# Mutating a minibinder against a Clostridium DUF6514 family protein

The surface that the starting minibinder covered on its target, a DUF6514 family protein from Clostridium, ran from arginine-rich strands across a partly hydrophobic loop to an acidic helix. Structures and binding outcomes alike were predicted by computer, and none was measured.

Target sequence: MLLNREVTTQYSHNSERKYIYRITEDLLDGIKEYGIEVIREDKSEGIITRCVREEVKHISSKKEWVFQILSILSRNEVSPIHLVDVIGEYMDSSSCLV

Starting binder, 86 residues: MSKEERKKELEDLILDYFNFFKKFKLKENKIKKYAELFKEKLVEELGLSKEKAIEIAKILFKEAKEGIKNGKKGIEVAKELAKKYQ

The two are predicted to dock like this:
């Protein structure tokens, strides 16, 4: 199971965005919980010009569920700025798929 | 925030939402939800008027929807809108 995924998109001549999707873990009241971190790295002419990061902790204690969410995020190239809202849709309506 | 910094932040936000609307296959009601969030960020984070935010959002959604057909790049849309509405 890959806990770390990378997607790169060229958006103009010599400029690209790289998305990094990672499963994270920590403890919530002694229980192991999994979260997701998304990083966007912008490069221009090989130099990183901007980095944006967002993390949602404590999504679930079920690693396989969080991994399914990670797969959806990476497949759709979801940016850090949309992370909280997109995850919220899955947390609020676990049987409803987008 | 300087005028140039605001223009760059506007370009960045527009590009992110353009890519989101283009890549993430959303139903109509969810597009409206994220369009409202986009407008809120334009007003609250970048200090744009509500009227400018509405105009930007309408153009962005139209270009993201039609850009699939015409191959128009998100960075082009972002630069045009940031220049016009800065």
């Amino acid at each position: 199971m890959l806990l770390n995924r990378e997607v790169t998109t060229q958006y103009s001549h010599n400029s690209e965005r790289k998305y990094i999707y990672r499963i994270t873990e920590d403890l919530l009241d002694g229980i192991k919980e999994y979260g997701i971190e998304v990083i966007r790295e912008d490069k221009s002419e090989g130099i990183i010009t901007r980095c944006v990061r967002e993390e949602v902790k404590h999504i679930s204690s079920k690693k396989e569920w969080v991994f399914q969410i990670l797969s959806i995020l990476s497949r759709n190239e979801v940016s850090p700025i949309h992370l909280v809202d997109v995850i919220g849709e899955y947390m609020d309506s676990s049987s409803c798929l987008v | 925030m300087s005028k140039e910094e605001r223009k760059k932040e506007l370009e960045d936000l527009i590009l992110d939402y353009f890519n989101f609307f283009k890549k993430f296959k959303l139903k109509e009601n969810k597009i409206k939800k994220y369009a409202e969030l986009f407008k809120e960020k334009l007003v609250e984070e970048l200090g744009l008027s509500k009227e400018k935010a509405i105009e930007i959002a309408k153009i962005l959604f139209k270009e993201a929807k039609e850009g699939i057909k015409n191959g128009k790049k998100g960075i082009e849309v972002a630069k045009e809108l940031a220049k016009k509405y800065q």

On binder helix 1, Glu9, Asp12 and Asp16 formed salt bridges with a cluster of target arginines (Arg17, Arg40 and Arg50), while Tyr17 and Phe20 lay against target His82. On helix 2, Lys30, Lys33 and Tyr34 met target Glu89. Each variant was built from and compared with the working design, the best one up to that point.

1. Lys41→Arg/Lys65→Ile strengthened the modelled interaction and became the working design. Neither lysine had touched the target consistently. Arg41, on helix 2, hydrogen-bonded to the backbone of target Ile81, while Ile65, on helix 3, stayed out of the interface. The new bond may explain the gain, although neither mutation was tested alone.

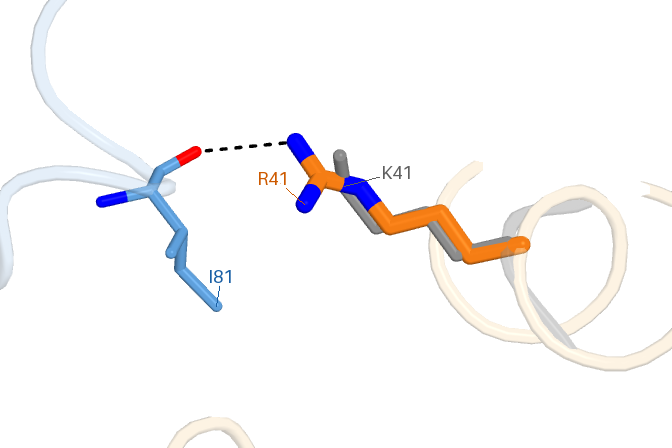
Lys41→Arg beside target Ile81, with the old side chain in gray, the new one in orange and the target in blue. These views use one predicted model apiece and draw its polar contacts as dashes; the text goes by what most predictions agree on, which may be fewer bonds.

2. With Phe20→Ala/Lys23→Phe, the modelled interaction got weaker. Phe20 had rested against target His82 and Val86, and Lys23 had paired with target Glu77. The variant could not be placed reliably, but alanine probably left a gap where the ring had been.

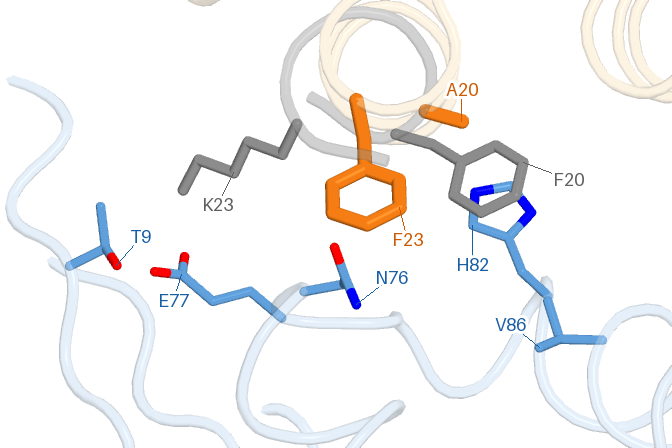
Phe20→Ala/Lys23→Phe laid onto the earlier pose, near target Glu77, His82 and Val86.

3. Tyr17→Trp/Lys30→Leu/Tyr34→Thr made the modelled interaction much weaker, leaving no dependable pose. Tyr17 had touched target Ile81 and His82, while Lys30 and Tyr34 had both held target Glu89. Leucine cannot form a salt bridge and threonine has little reach, so the hold on the acidic helix may have suffered.

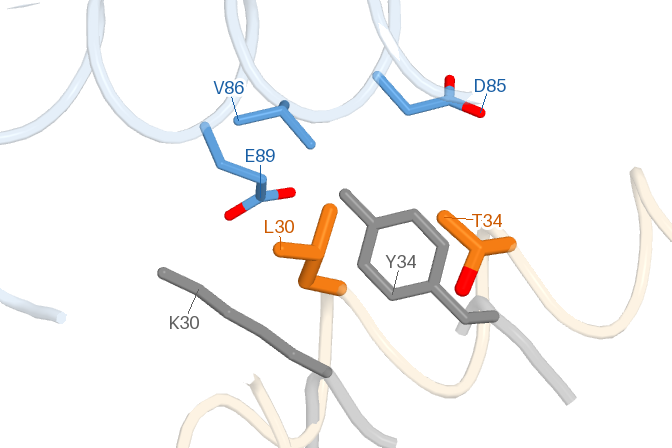
Lys30→Leu/Tyr34→Thr with target Asp85, Val86 and Glu89.

4. The modelled interaction weakened with Glu9→Lys/Lys23→Arg. Both original residues had formed salt bridges, to target Arg50 and Glu77 respectively. The new geometry was uncertain, but since Arg23 kept its positive charge, the reversal at position 9 seemed the likelier cause.

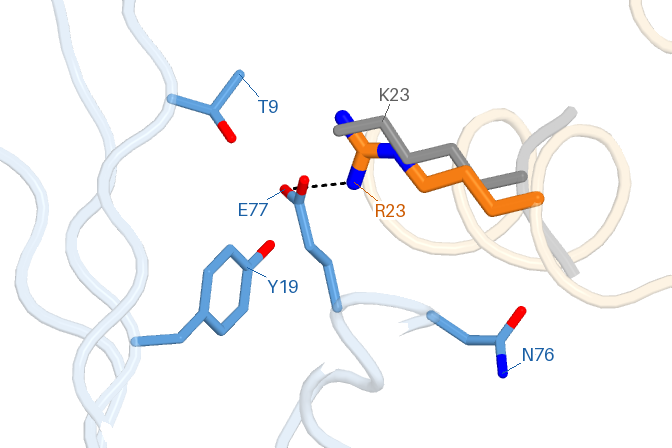
Lys23→Arg near target Tyr19, Asn76 and Glu77.

5. Phe20→Ala/Lys23→Phe/Arg41→Tyr gave a weaker modelled interaction. It repeated variant 2 and also removed the arginine bonded to the backbone of target Ile81. Again no clear binding mode emerged, so tyrosine did not rescue the other two mutations.

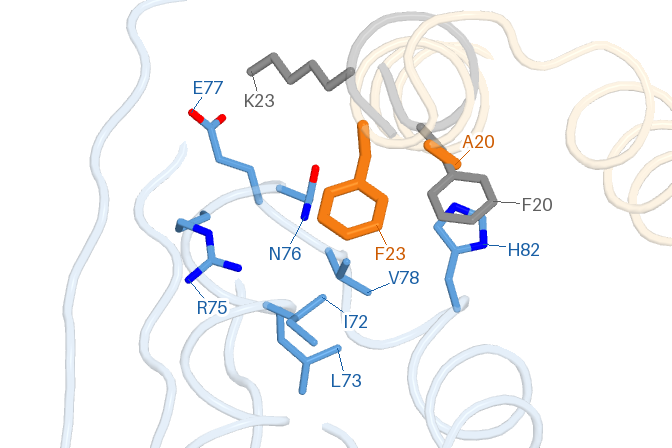
Phe20→Ala/Lys23→Phe superimposed on the earlier pose, with target Ile72, Asn76, Glu77 and His82.

6. After Asn19→Ile/Phe20→Tyr, the modelled interaction was far weaker. Binder Asn19 had only grazed target Arg17, whereas Phe20 had sat against target His82 and Val86. That site may lack room for tyrosine's hydroxyl, although the pose was too uncertain to show this and Ile19 could share the blame.

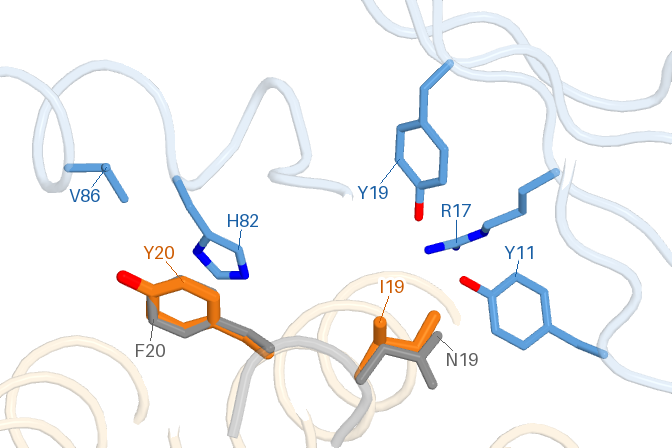
Asn19→Ile/Phe20→Tyr with target Arg17, Tyr19, His82 and Val86.

7. Glu9→Met/Phe20→Val/Leu37→Val weakened the modelled interaction sharply and left the binder's placement unresolved. It removed the charge paired with target Arg50 and the ring beside target His82. Those losses plausibly outweighed shortening Leu37, which had only brushed target Asp85.

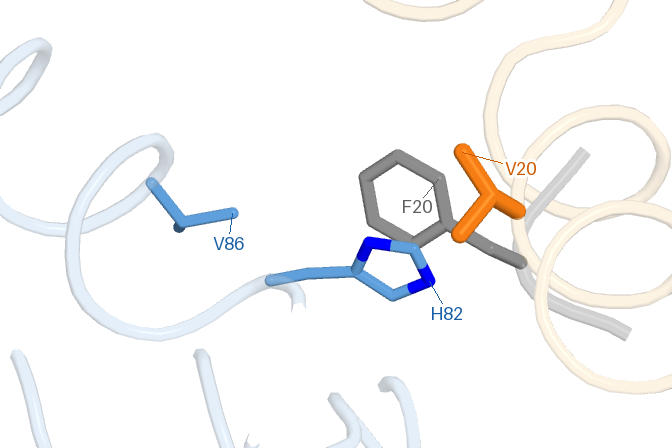
Phe20→Val laid onto the earlier pose, beside target His82 and Val86.

8. Lys23→Val/Glu55→Lys/Ala64→Ile made the modelled interaction much stronger and was carried forward. The pose shifted. Position 23 gave up its salt bridge to target Glu77, and valine instead nestled against target Ile72, Asn76 and Leu97, with a backbone-to-backbone hydrogen bond to Val98. Binder Asn19 now engaged target Glu77. A compact hydrophobic side chain seemed to suit this largely nonpolar patch, although the two helix 3 mutations, which made no lasting target contact, may have helped indirectly.

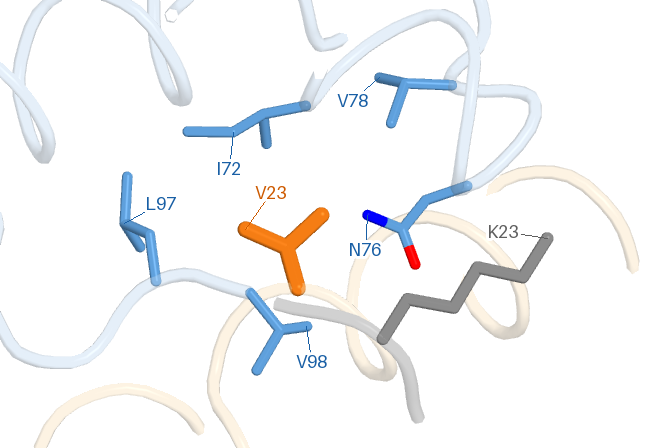
Lys23→Val with the old binder laid onto the new pose, among target Ile72, Asn76, Val78, Leu97 and Val98.

9. A much weaker modelled interaction followed Asp12→Phe/Tyr17→Phe/Asn19→Ser. Asp12 had paired with target Arg17 and Arg50, Tyr17 had touched target His82, and Asn19 had bonded to the backbone of target Glu77. With all three altered and no trustworthy pose, the cause could not be singled out.

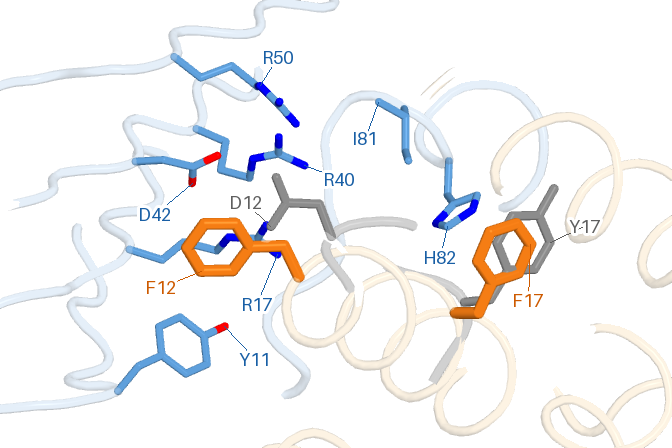
Asp12→Phe/Tyr17→Phe with target Arg17, Arg40, Arg50, Ile81 and His82.

10. With Phe38→Leu/Phe61→Ala, the modelled interaction got stronger, and this became the working design. Neither position, on helices 2 and 3, contacted the target consistently before or after. Binder Asp12 gained a backbone hydrogen bond to target Arg17. Smaller side chains may have let the helices settle differently, but the contacts offered no direct explanation.

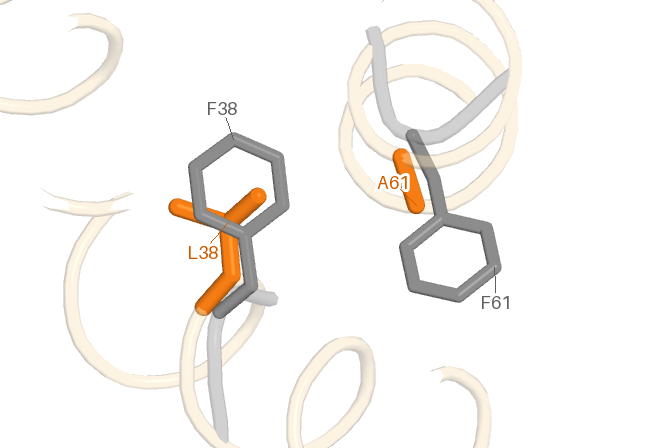
Phe38→Leu/Phe61→Ala, with no target residue close enough to draw.

11. Asp16→Thr/Tyr34→Arg/Ile75→Trp left the modelled interaction far weaker, with no convincing pose. Asp16 had bridged target Arg17 and Arg40 and hydrogen-bonded to Ser79, a network that neutral threonine was unlikely to maintain. Disturbing Tyr34 on the target's acidic helix, or Ile75 of helix 4 against target Tyr11, could have added to the loss.

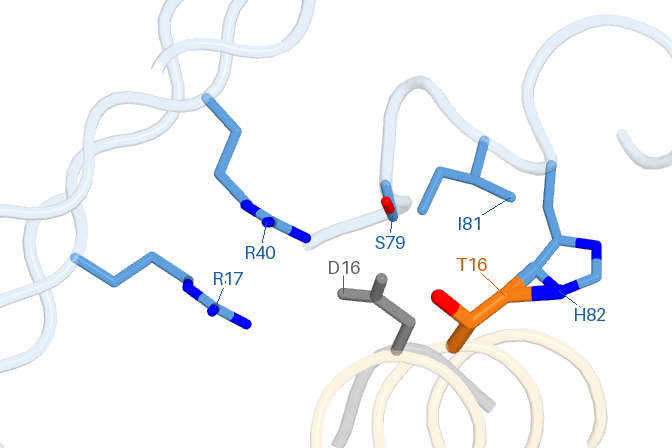
Asp16→Thr among target Arg17, Arg40, Ser79 and Ile81.

12. Glu9→Arg/Tyr34→Glu weakened the modelled interaction. Position 9 lost its salt bridge to target Arg50. Tyr34 had lain against target Asp85 and Glu89, hydrogen-bonding to the latter, whereas Glu34 put a negative charge near Asp85. Both mutations matched the charge of the surface opposite them, which probably worked against association.

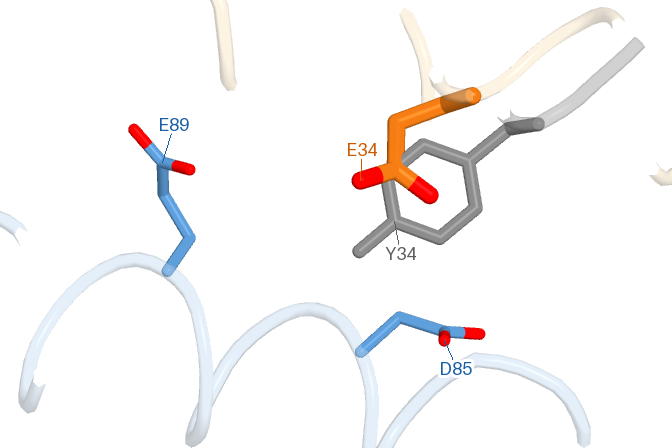
Tyr34→Glu beside target Asp85 and Glu89.

13. The modelled interaction got weaker with Glu9→Val/Tyr17→Glu. Glu17 replaced ring packing against target His82 with a hydrogen bond, while Val9 made no stable contact. Target Arg50 lost its salt bridges to both binder positions 9 and 12, a cost that the new bond apparently did not repay.

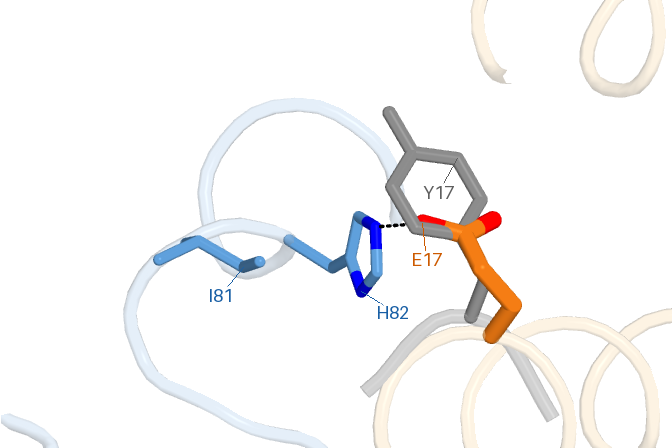
Tyr17→Glu beside target Ile81 and His82.

14. Phe20→Ser/Lys22→Phe/Arg41→Tyr greatly weakened the modelled interaction, and the complex could not be predicted reliably. Phe20 had covered target His82, Asp85 and Val86, while Lys22 had touched target Asn76 and Arg41 target Ile81. A small polar serine was probably a poor substitute for the ring, consistent with the earlier variants at position 20.

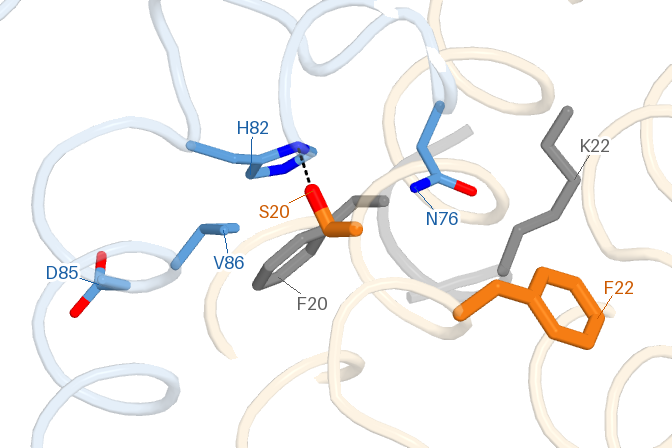
Phe20→Ser/Lys22→Phe with target Asn76, His82, Asp85 and Val86.

15. For Glu9→Met/Asp16→Glu/Arg41→Phe, the modelled interaction was much weaker. Glu16 still reached target Arg40, Ser79 and Ile81 but lost the salt bridge to Arg17, suggesting that length mattered as well as charge. Positions 9 and 41 also let go of target Arg50 and Ile81, so the cost may have been shared.

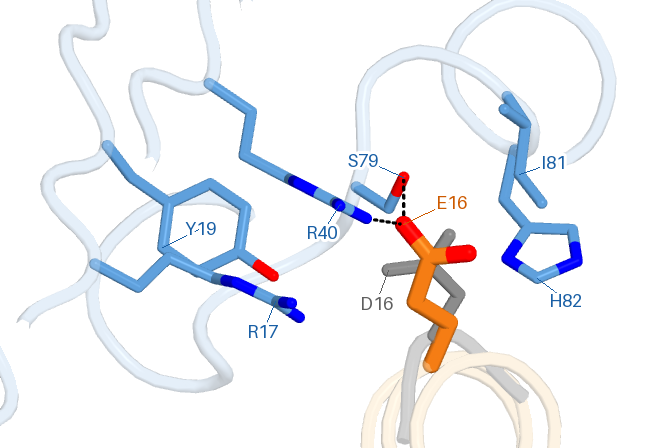
Asp16→Glu among target Arg17, Arg40, Ser79 and Ile81.

16. Asp12→Tyr/Lys22→Arg/Lys25→Leu left the modelled interaction essentially unchanged and was not kept. Tyr12 traded salt bridges for packing against target Tyr11 and Arg17, and removed a negative charge near target Asp42. Arg22 added hydrogen bonds to target Asn76, and loop position 25 exchanged a bond to the backbone of target Ser95 for one to Cys96. With binder Asp16 and Asn19 each losing a hydrogen bond, gains and losses seemed to cancel.

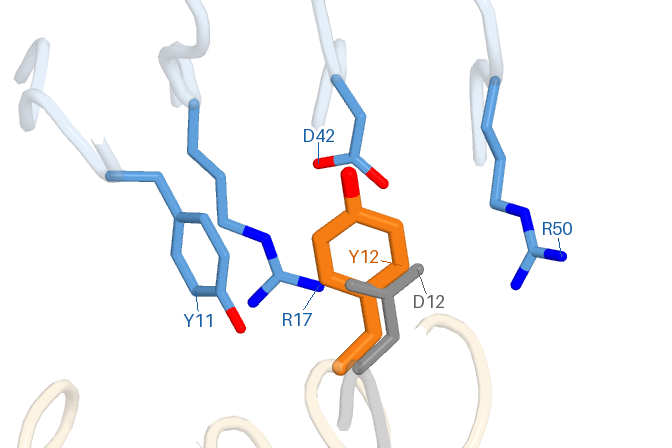
Asp12→Tyr with target Tyr11, Arg17, Asp42 and Arg50.

The best design was variant 10, which carried Lys23→Val/Phe38→Leu/Lys41→Arg/Glu55→Lys/Phe61→Ala/Ala64→Ile/Lys65→Ile. Its modelled interaction was much stronger than that of the starting binder, and its interface was predicted with confidence.

Final sequence: MSKEERKKELEDLILDYFNFFKVFKLKENKIKKYAELLKERLVEELGLSKEKAIKIAKILAKEIIEGIKNGKKGIEVAKELAKKYQ

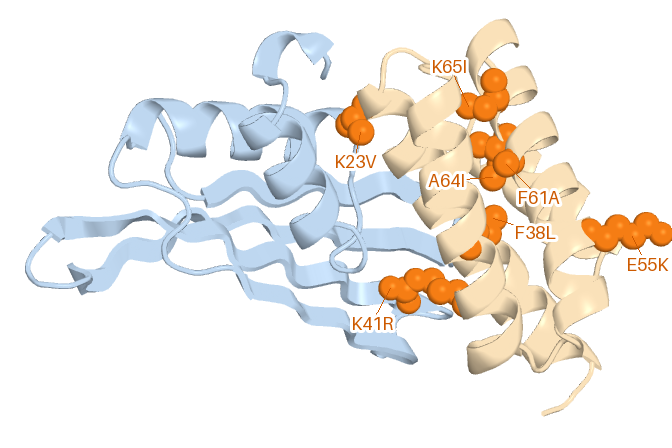
The final complex, with the target in pale blue, the binder in pale orange and the mutated side chains as orange spheres.

Against this target, the predictions favored acidic side chains facing the arginines, especially binder Glu9 and the short Asp16, while position 12 tolerated tyrosine in one combination. They favored aromatic Tyr17 and Phe20 against target His82, and Lys30, Lys33 and Tyr34 along the acidic helix. The gains came with a compact hydrophobic Val23 near target Ile72 and the C-terminal tail, Arg41 beside target Ile81, and smaller side chains at binder positions 38 and 61, outside the interface. The predictions disfavored replacing Glu9, Asp16, Tyr17 or Phe20, or placing an acid at position 34. Because every variant combined mutations, these preferences remain inferences about the individual positions.